# Shaping a nanobody against Immunity protein 8

Our target is Immunity protein 8 from Paenibacillaceae, or possibly one domain of it.

Here is its sequence: MLVIKALTKIFEDWGDDIDDFYITYHVDISPKEINGASDLFSFELISPRRLERMVGQGDIIIGRGHIITGDFNEKKLEETLRHIINKCSDGDINKANHNLSKYFRWEMDE

And here is our starting binder, a nanobody of 115 residues: EVQLVESGGGLVQTGDSLRLSCAASGSNVSNSPMAWFRQAPGKQRELVARVFGGGTTNYADFAKVRFTISRDTAKQTVYLQMSSLRPEDTAVYYCAVKYDDTSYWGQGTQVTVSS

The site on the target includes an acidic loop, G15 to D19, with hydrophobic I18 set among its aspartates. Nearby are W14, on a strand, and a second loop carrying D71 and F72. We number each chain sequentially, without an antibody scheme.

Every structure and binding effect here is computed, and none is measured. Each design is made from, and compared with, the best so far, which we call the parent.

## M34->L + V97->E

With M34->L + V97->E, predicted affinity falls far below the parent's. Binder residues M34 in CDR1 and V97 in CDR3 only graze the target's I18, and the variant cannot be placed reliably. Both positions usually help support a nanobody's fold, so the trouble may be internal.

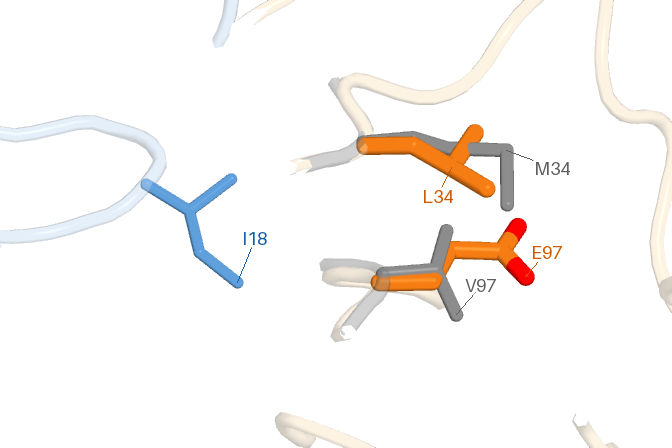
M34->L + V97->E laid onto the parent's pose, with old side chains in gray, new ones in orange and the target's I18 in blue. These views use one predicted model apiece and draw its polar contacts as dashes; only those that persist from model to model count as bonds in the text.

## T56->D + K98->Y

Computed affinity after T56->D + K98->Y is sharply reduced. In the parent, T56 in CDR2 rests against the target's F72, and K98 in CDR3 against its I18 and D19. No dependable pose remains. Adding an acid while removing a base plausibly suits this acidic site poorly.

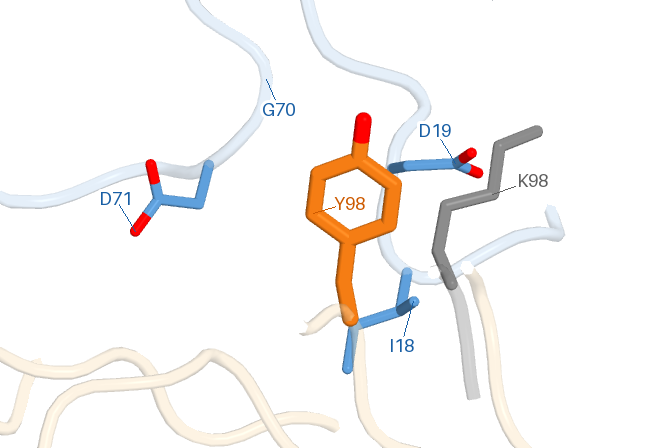
K98->Y beside target residues I18, D19, G70 and D71.

## R50->N

Carrying R50->N, the binder is predicted to form a much weaker interaction than the parent. Its R50, in CDR2, lies against the target's W14 and hydrogen-bonds to the backbone of W14, G15 and D17. The shorter asparagine probably cannot reach that far, but with the pose uncertain, we cannot say that lost bonds are the cause.

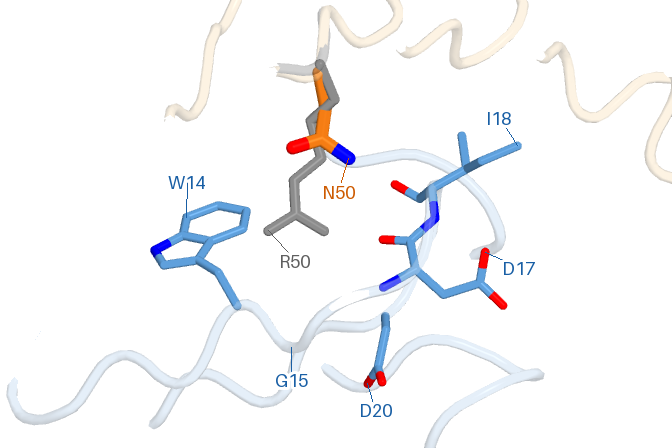
R50->N on the parent's pose, with target residues W14, G15, D17, I18 and D20.

## A35->S + G53->D + G54->D

If the binder takes on A35->S + G53->D + G54->D, its engagement is expected to be impaired. In the parent, A35 in CDR1 sits against the target's I18. In CDR2, the backbone of G53 bonds to the target's D71, and G54 skims that same loop. The variant docks differently: S35 hardly reaches I18, and neither new aspartate holds a contact. Repulsion from D71 may contribute.

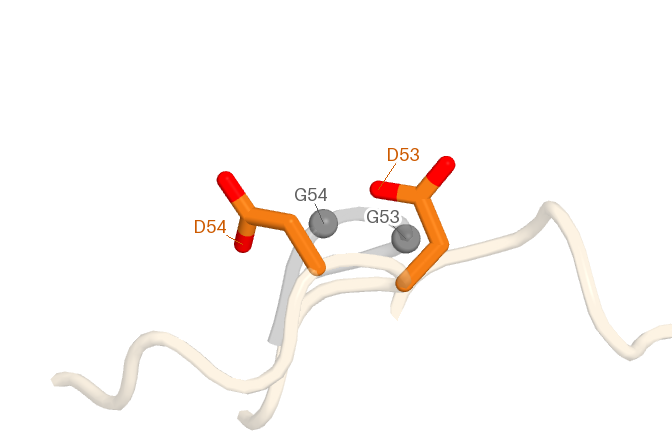
G53->D + G54->D, with the parent laid onto the new pose and no target residue near enough to draw.

## P33->V + A35->L + S103->D

For P33->V + A35->L + S103->D, modelled affinity is greatly diminished. The parent's CDR1 sets P33 against the target's D71 and A35 against its I18, which S103 in CDR3 just brushes. The variant has no trustworthy placement. Crowding by leucine, a looser loop and added negative charge are all possible causes.

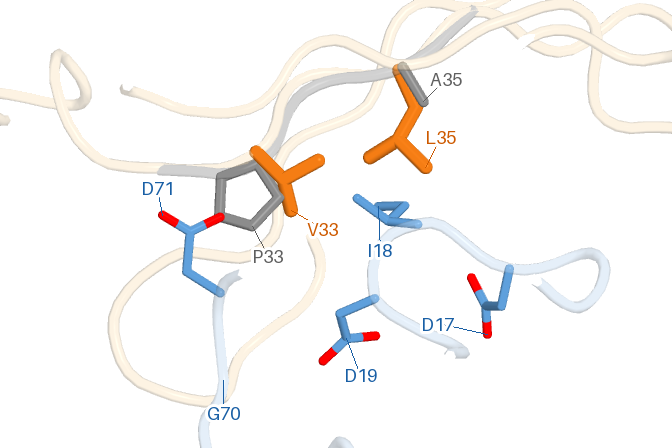
P33->V + A35->L on the parent's pose, with target residues D17, I18, D19, G70 and D71.

## P33->G + T56->L + K98->Q

Predicted affinity after P33->G + T56->L + K98->Q is much lower. These binder positions touch the target in the parent: P33 at D71, T56 at F72, and K98 at I18 and D19. Afterwards the pose is unresolved. Glycine adds flexibility and glutamine removes a positive charge, but we cannot separate their effects from the leucine's.

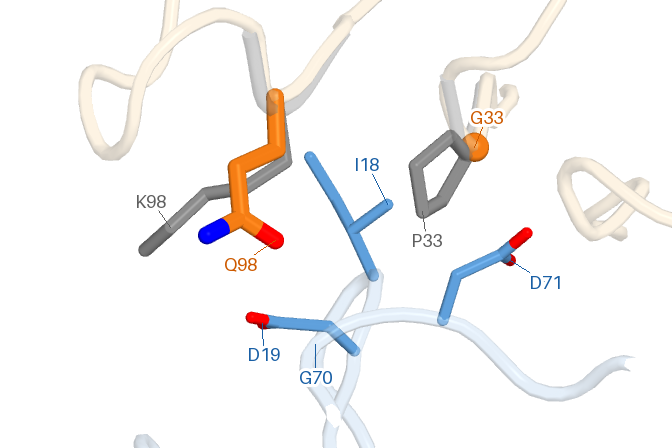
K98->Q + P33->G on the parent's pose, near target residues I18, D19, G70 and D71.

## G54->S + Y99->P

With G54->S + Y99->P, the modelled interaction is far weaker than the parent's. The binder's G54 lightly touches target residues D71, F72 and N73, while its Y99, in CDR3, has no lasting contact. No convincing pose emerges. Losing glycine and gaining proline both restrict the backbone, so either loop may be distorted.

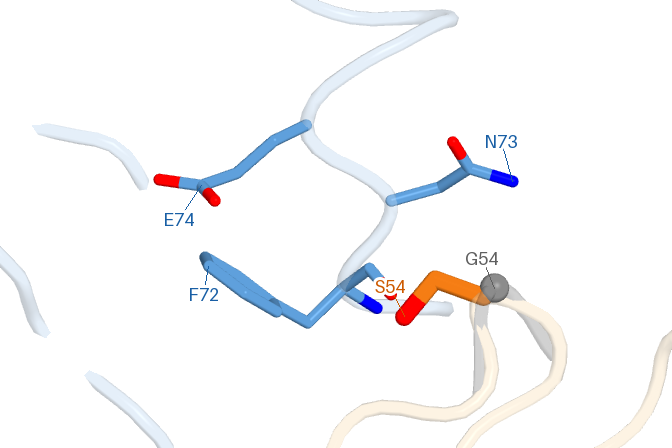
G54->S on the parent's pose, beside target residues F72, N73 and E74.

## A96->V + Y99->F + S103->Q

If the binder takes on A96->V + Y99->F + S103->Q, its engagement is predicted to be enhanced. All three sit in CDR3. Look at position 103: serine only brushes the target's I18, whereas the longer glutamine lies against it and hydrogen-bonds to the target's D17. The binder's V96 still just grazes I18, and F99 stays out of steady contact.

Elsewhere, the binder's P33 gains contact with I18 as its F37 loses it, and its R50 gives up the bond to the target's G15. Glutamine is the tempting explanation, though it is not tested alone. This design becomes the parent.

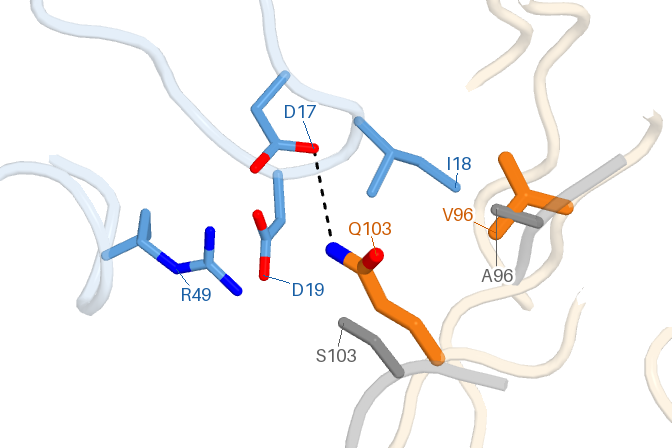
S103->Q + A96->V with target residues D17, I18, D19 and R49.

## T57->I

With T57->I, predicted affinity stays about level with the parent's. Neither threonine nor isoleucine at this CDR2 position makes a stable contact with the target, which probably explains the indifference. We keep the parent, with its threonine.

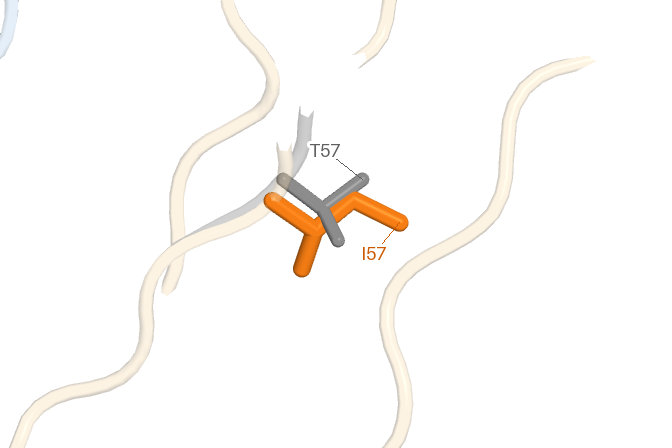
T57->I, with no target residue close enough to draw.

## G54->S + D101->S + Q103->S

Computed affinity after G54->S + D101->S + Q103->S drops steeply. Yet the binder's S54 gains hydrogen bonds with the target's D71 and F72 backbone and nestles against N73, while binder R50 recovers its bond to target G15. In CDR3, position 101 has no steady contact either way, and S103 loses glutamine's hold on the target's D17 and I18. That loss may outweigh the gains. Notice that new contacts need not mean a better design.

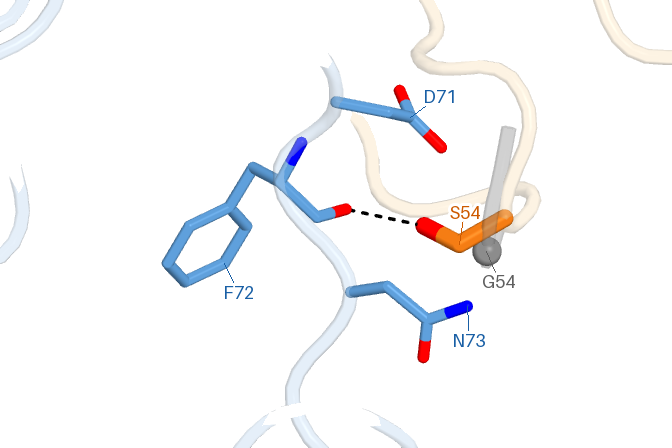
G54->S beside target residues D71, F72 and N73.

## F52->K + T56->W + Q103->M

Carrying F52->K + T56->W + Q103->M, the binder is expected to interact far more weakly. The parent's F52, in CDR2, sits among the target's aromatic W14, F21 and F72, with T56 also against F72. The variant finds no reliable pose. Lysine would bring charge into that cluster, tryptophan adds bulk, and methionine cannot replace Q103's bond to the target's D17. Any of these could matter.

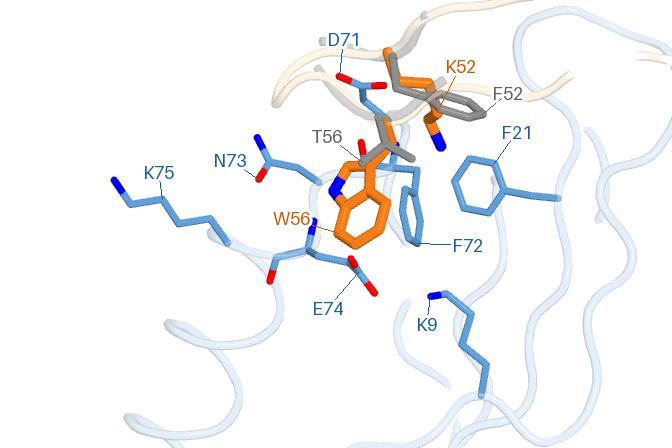
F52->K + T56->W on the parent's pose, with target residues including F21, F72 and E74.

## G53->N + N58->S

Should the binder take on G53->N + N58->S, its predicted engagement is severely impaired. In the parent's CDR2, G53 bonds through its backbone to the target's D71, and N58 leans on the target's W14. The new pose is uncertain. Perhaps the turn has no room for a side chain, or serine is too short to reach W14.

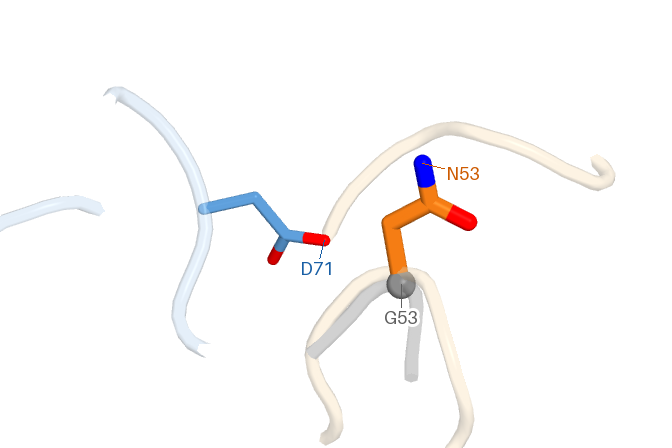
G53->N beside the target's D71.

## P33->L + F52->Y

For P33->L + F52->Y, computed affinity is far below the parent's. Beforehand, the binder's P33 touches target residues I18 and D71, and its F52 occupies the aromatic cluster. Afterwards we have no credible pose. Tyrosine keeps the ring, but its hydroxyl may be costly to bury, and leucine may equally disturb CDR1.

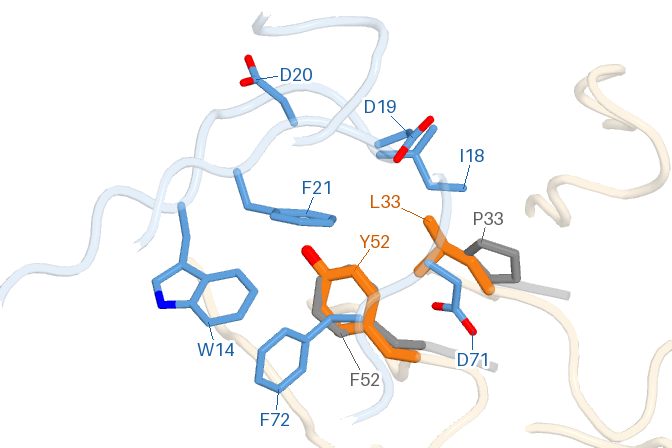
F52->Y + P33->L with target residues including W14, I18, F21, D71 and F72.

## G54->T + N58->M

Modelled affinity after G54->T + N58->M is heavily reduced. The parent's G54 skims the target loop from D71 to N73, and its N58 meets the target's W14. The variant cannot be positioned with confidence. A branched threonine could strain the CDR2 turn, although methionine may share the blame.

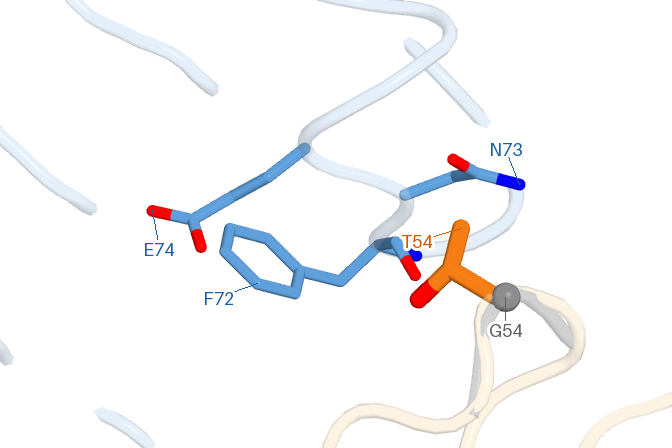
G54->T on the parent's pose, near target residues F72, N73 and E74.

## F52->M

With F52->M alone, the binder's predicted interaction is much weaker than the parent's. Methionine loses the target's W14, F21 and F72, and only grazes its I18, D19 and D71. The pose shifts, and the binder's R50 trades bonds to the backbone of target W14 and D17 for a bond to that of I18. Hydrophobic character alone seems insufficient here: the cluster appears to favor a flat, rigid ring.

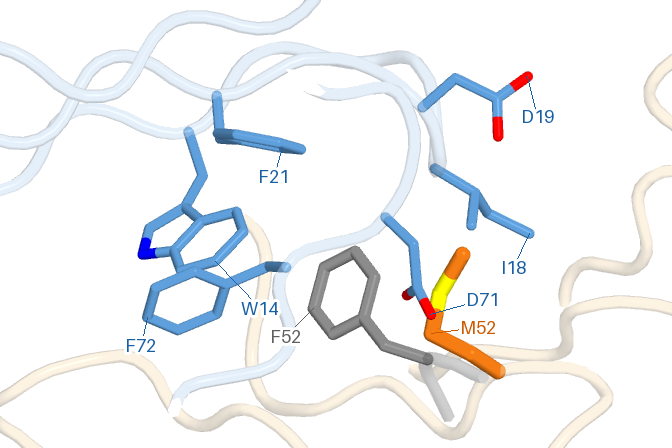
F52->M with target residues W14, I18, D19, F21, D71 and F72.

## R50->K

If the binder takes on R50->K, its engagement is expected to improve. Like arginine in the current parent, lysine hydrogen-bonds to the backbone of the target's W14, D17 and D20 and rests against W14 and I18. These unchanged contacts do not explain the gain. Elsewhere, the binder's K98 is no longer close to the target's R49, which may ease repulsion. This design is our new parent.

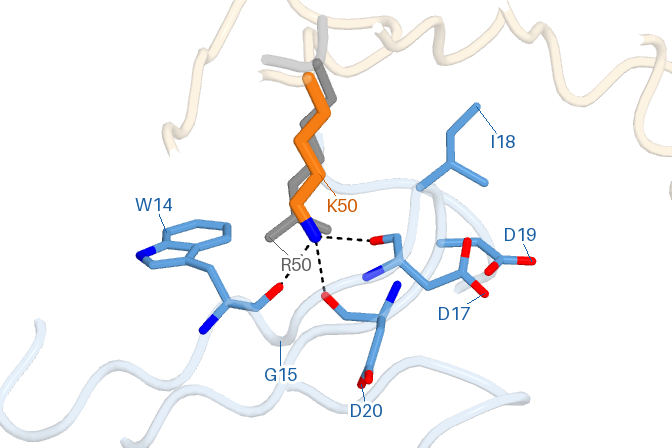
R50->K with target residues W14, G15, D17, I18, D19 and D20.

## K50->G + T57->I

With K50->G + T57->I, predicted affinity improves over the parent's. Glycine gives up all of lysine's contacts, and I57 makes no steady contact of its own. The pose shifts: the binder's framework F37 now meets the target's D16 and I18, and its R45 bonds to the D16 backbone. Meanwhile binder P33 and A35 let go of I18, and P33 also leaves the target's D71.

Removing a long side chain may let the surfaces settle differently. T57->I alone changes little in an earlier parent, which points toward glycine without proving it. Both substitutions are kept.

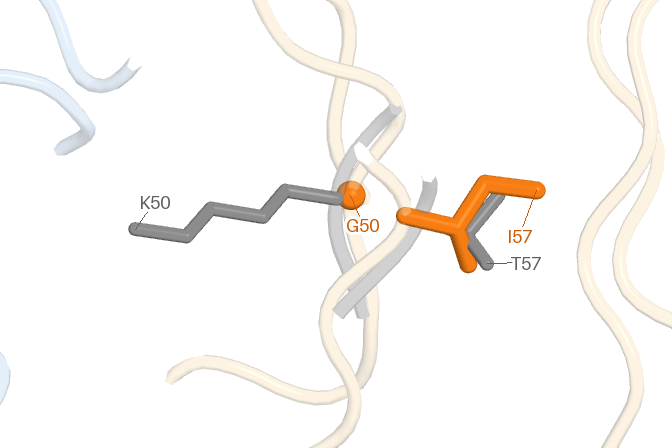
K50->G + T57->I, with the parent laid onto the new pose and no target residue within drawing range.

## R50->G + T57->I + A96->V + Y99->F + S103->Q

That last design is the best overall. It differs from the start by these five substitutions, is predicted to bind far better, and has a confidently modelled interface.

Here is its sequence: EVQLVESGGGLVQTGDSLRLSCAASGSNVSNSPMAWFRQAPGKQRELVAGVFGGGTINYADFAKVRFTISRDTAKQTVYLQMSSLRPEDTAVYYCVVKFDDTQYWGQGTQVTVSS

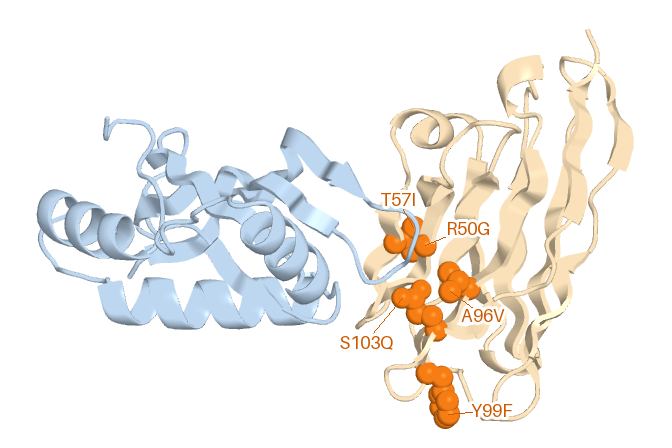
The whole final complex, with the target pale blue, the binder pale orange and side chains that differ from the start as orange spheres.

So what does this target want? The predictions favor phenylalanine at binder position 52, which finishes against the target's W14, I18 and F72. They favor glycines at 53 and 54, whose backbones bond to target F72 and K75. Small polar residues complete CDR2: T56 and N58 both touch F72, with T56 bonding to the target's E74 backbone and N58 to its K9 and E12. Except for F52, these positions change only in combinations, so the preferences are tentative.

Along the acidic loop, the predictions favor long hydrogen-bond donors. The binder's K98 forms salt bridges with target D19 and D71, its Q103 bonds to target D17 and D19, and both lie against I18. Framework residues F37, L47 and W105 offer hydrophobic surface to the target's stretch from W14 to I18, with R45 bonding alongside.

Binder position 50 follows no simple rule of size or charge: lysine outperforms arginine, asparagine fares badly, and glycine, together with I57, does best in a shifted pose. Finally, the predictions advise against replacing F52 and, less certainly, against adding acids near the target's aspartates, removing K98's charge or putting side chains on the CDR2 glycines at 53 and 54.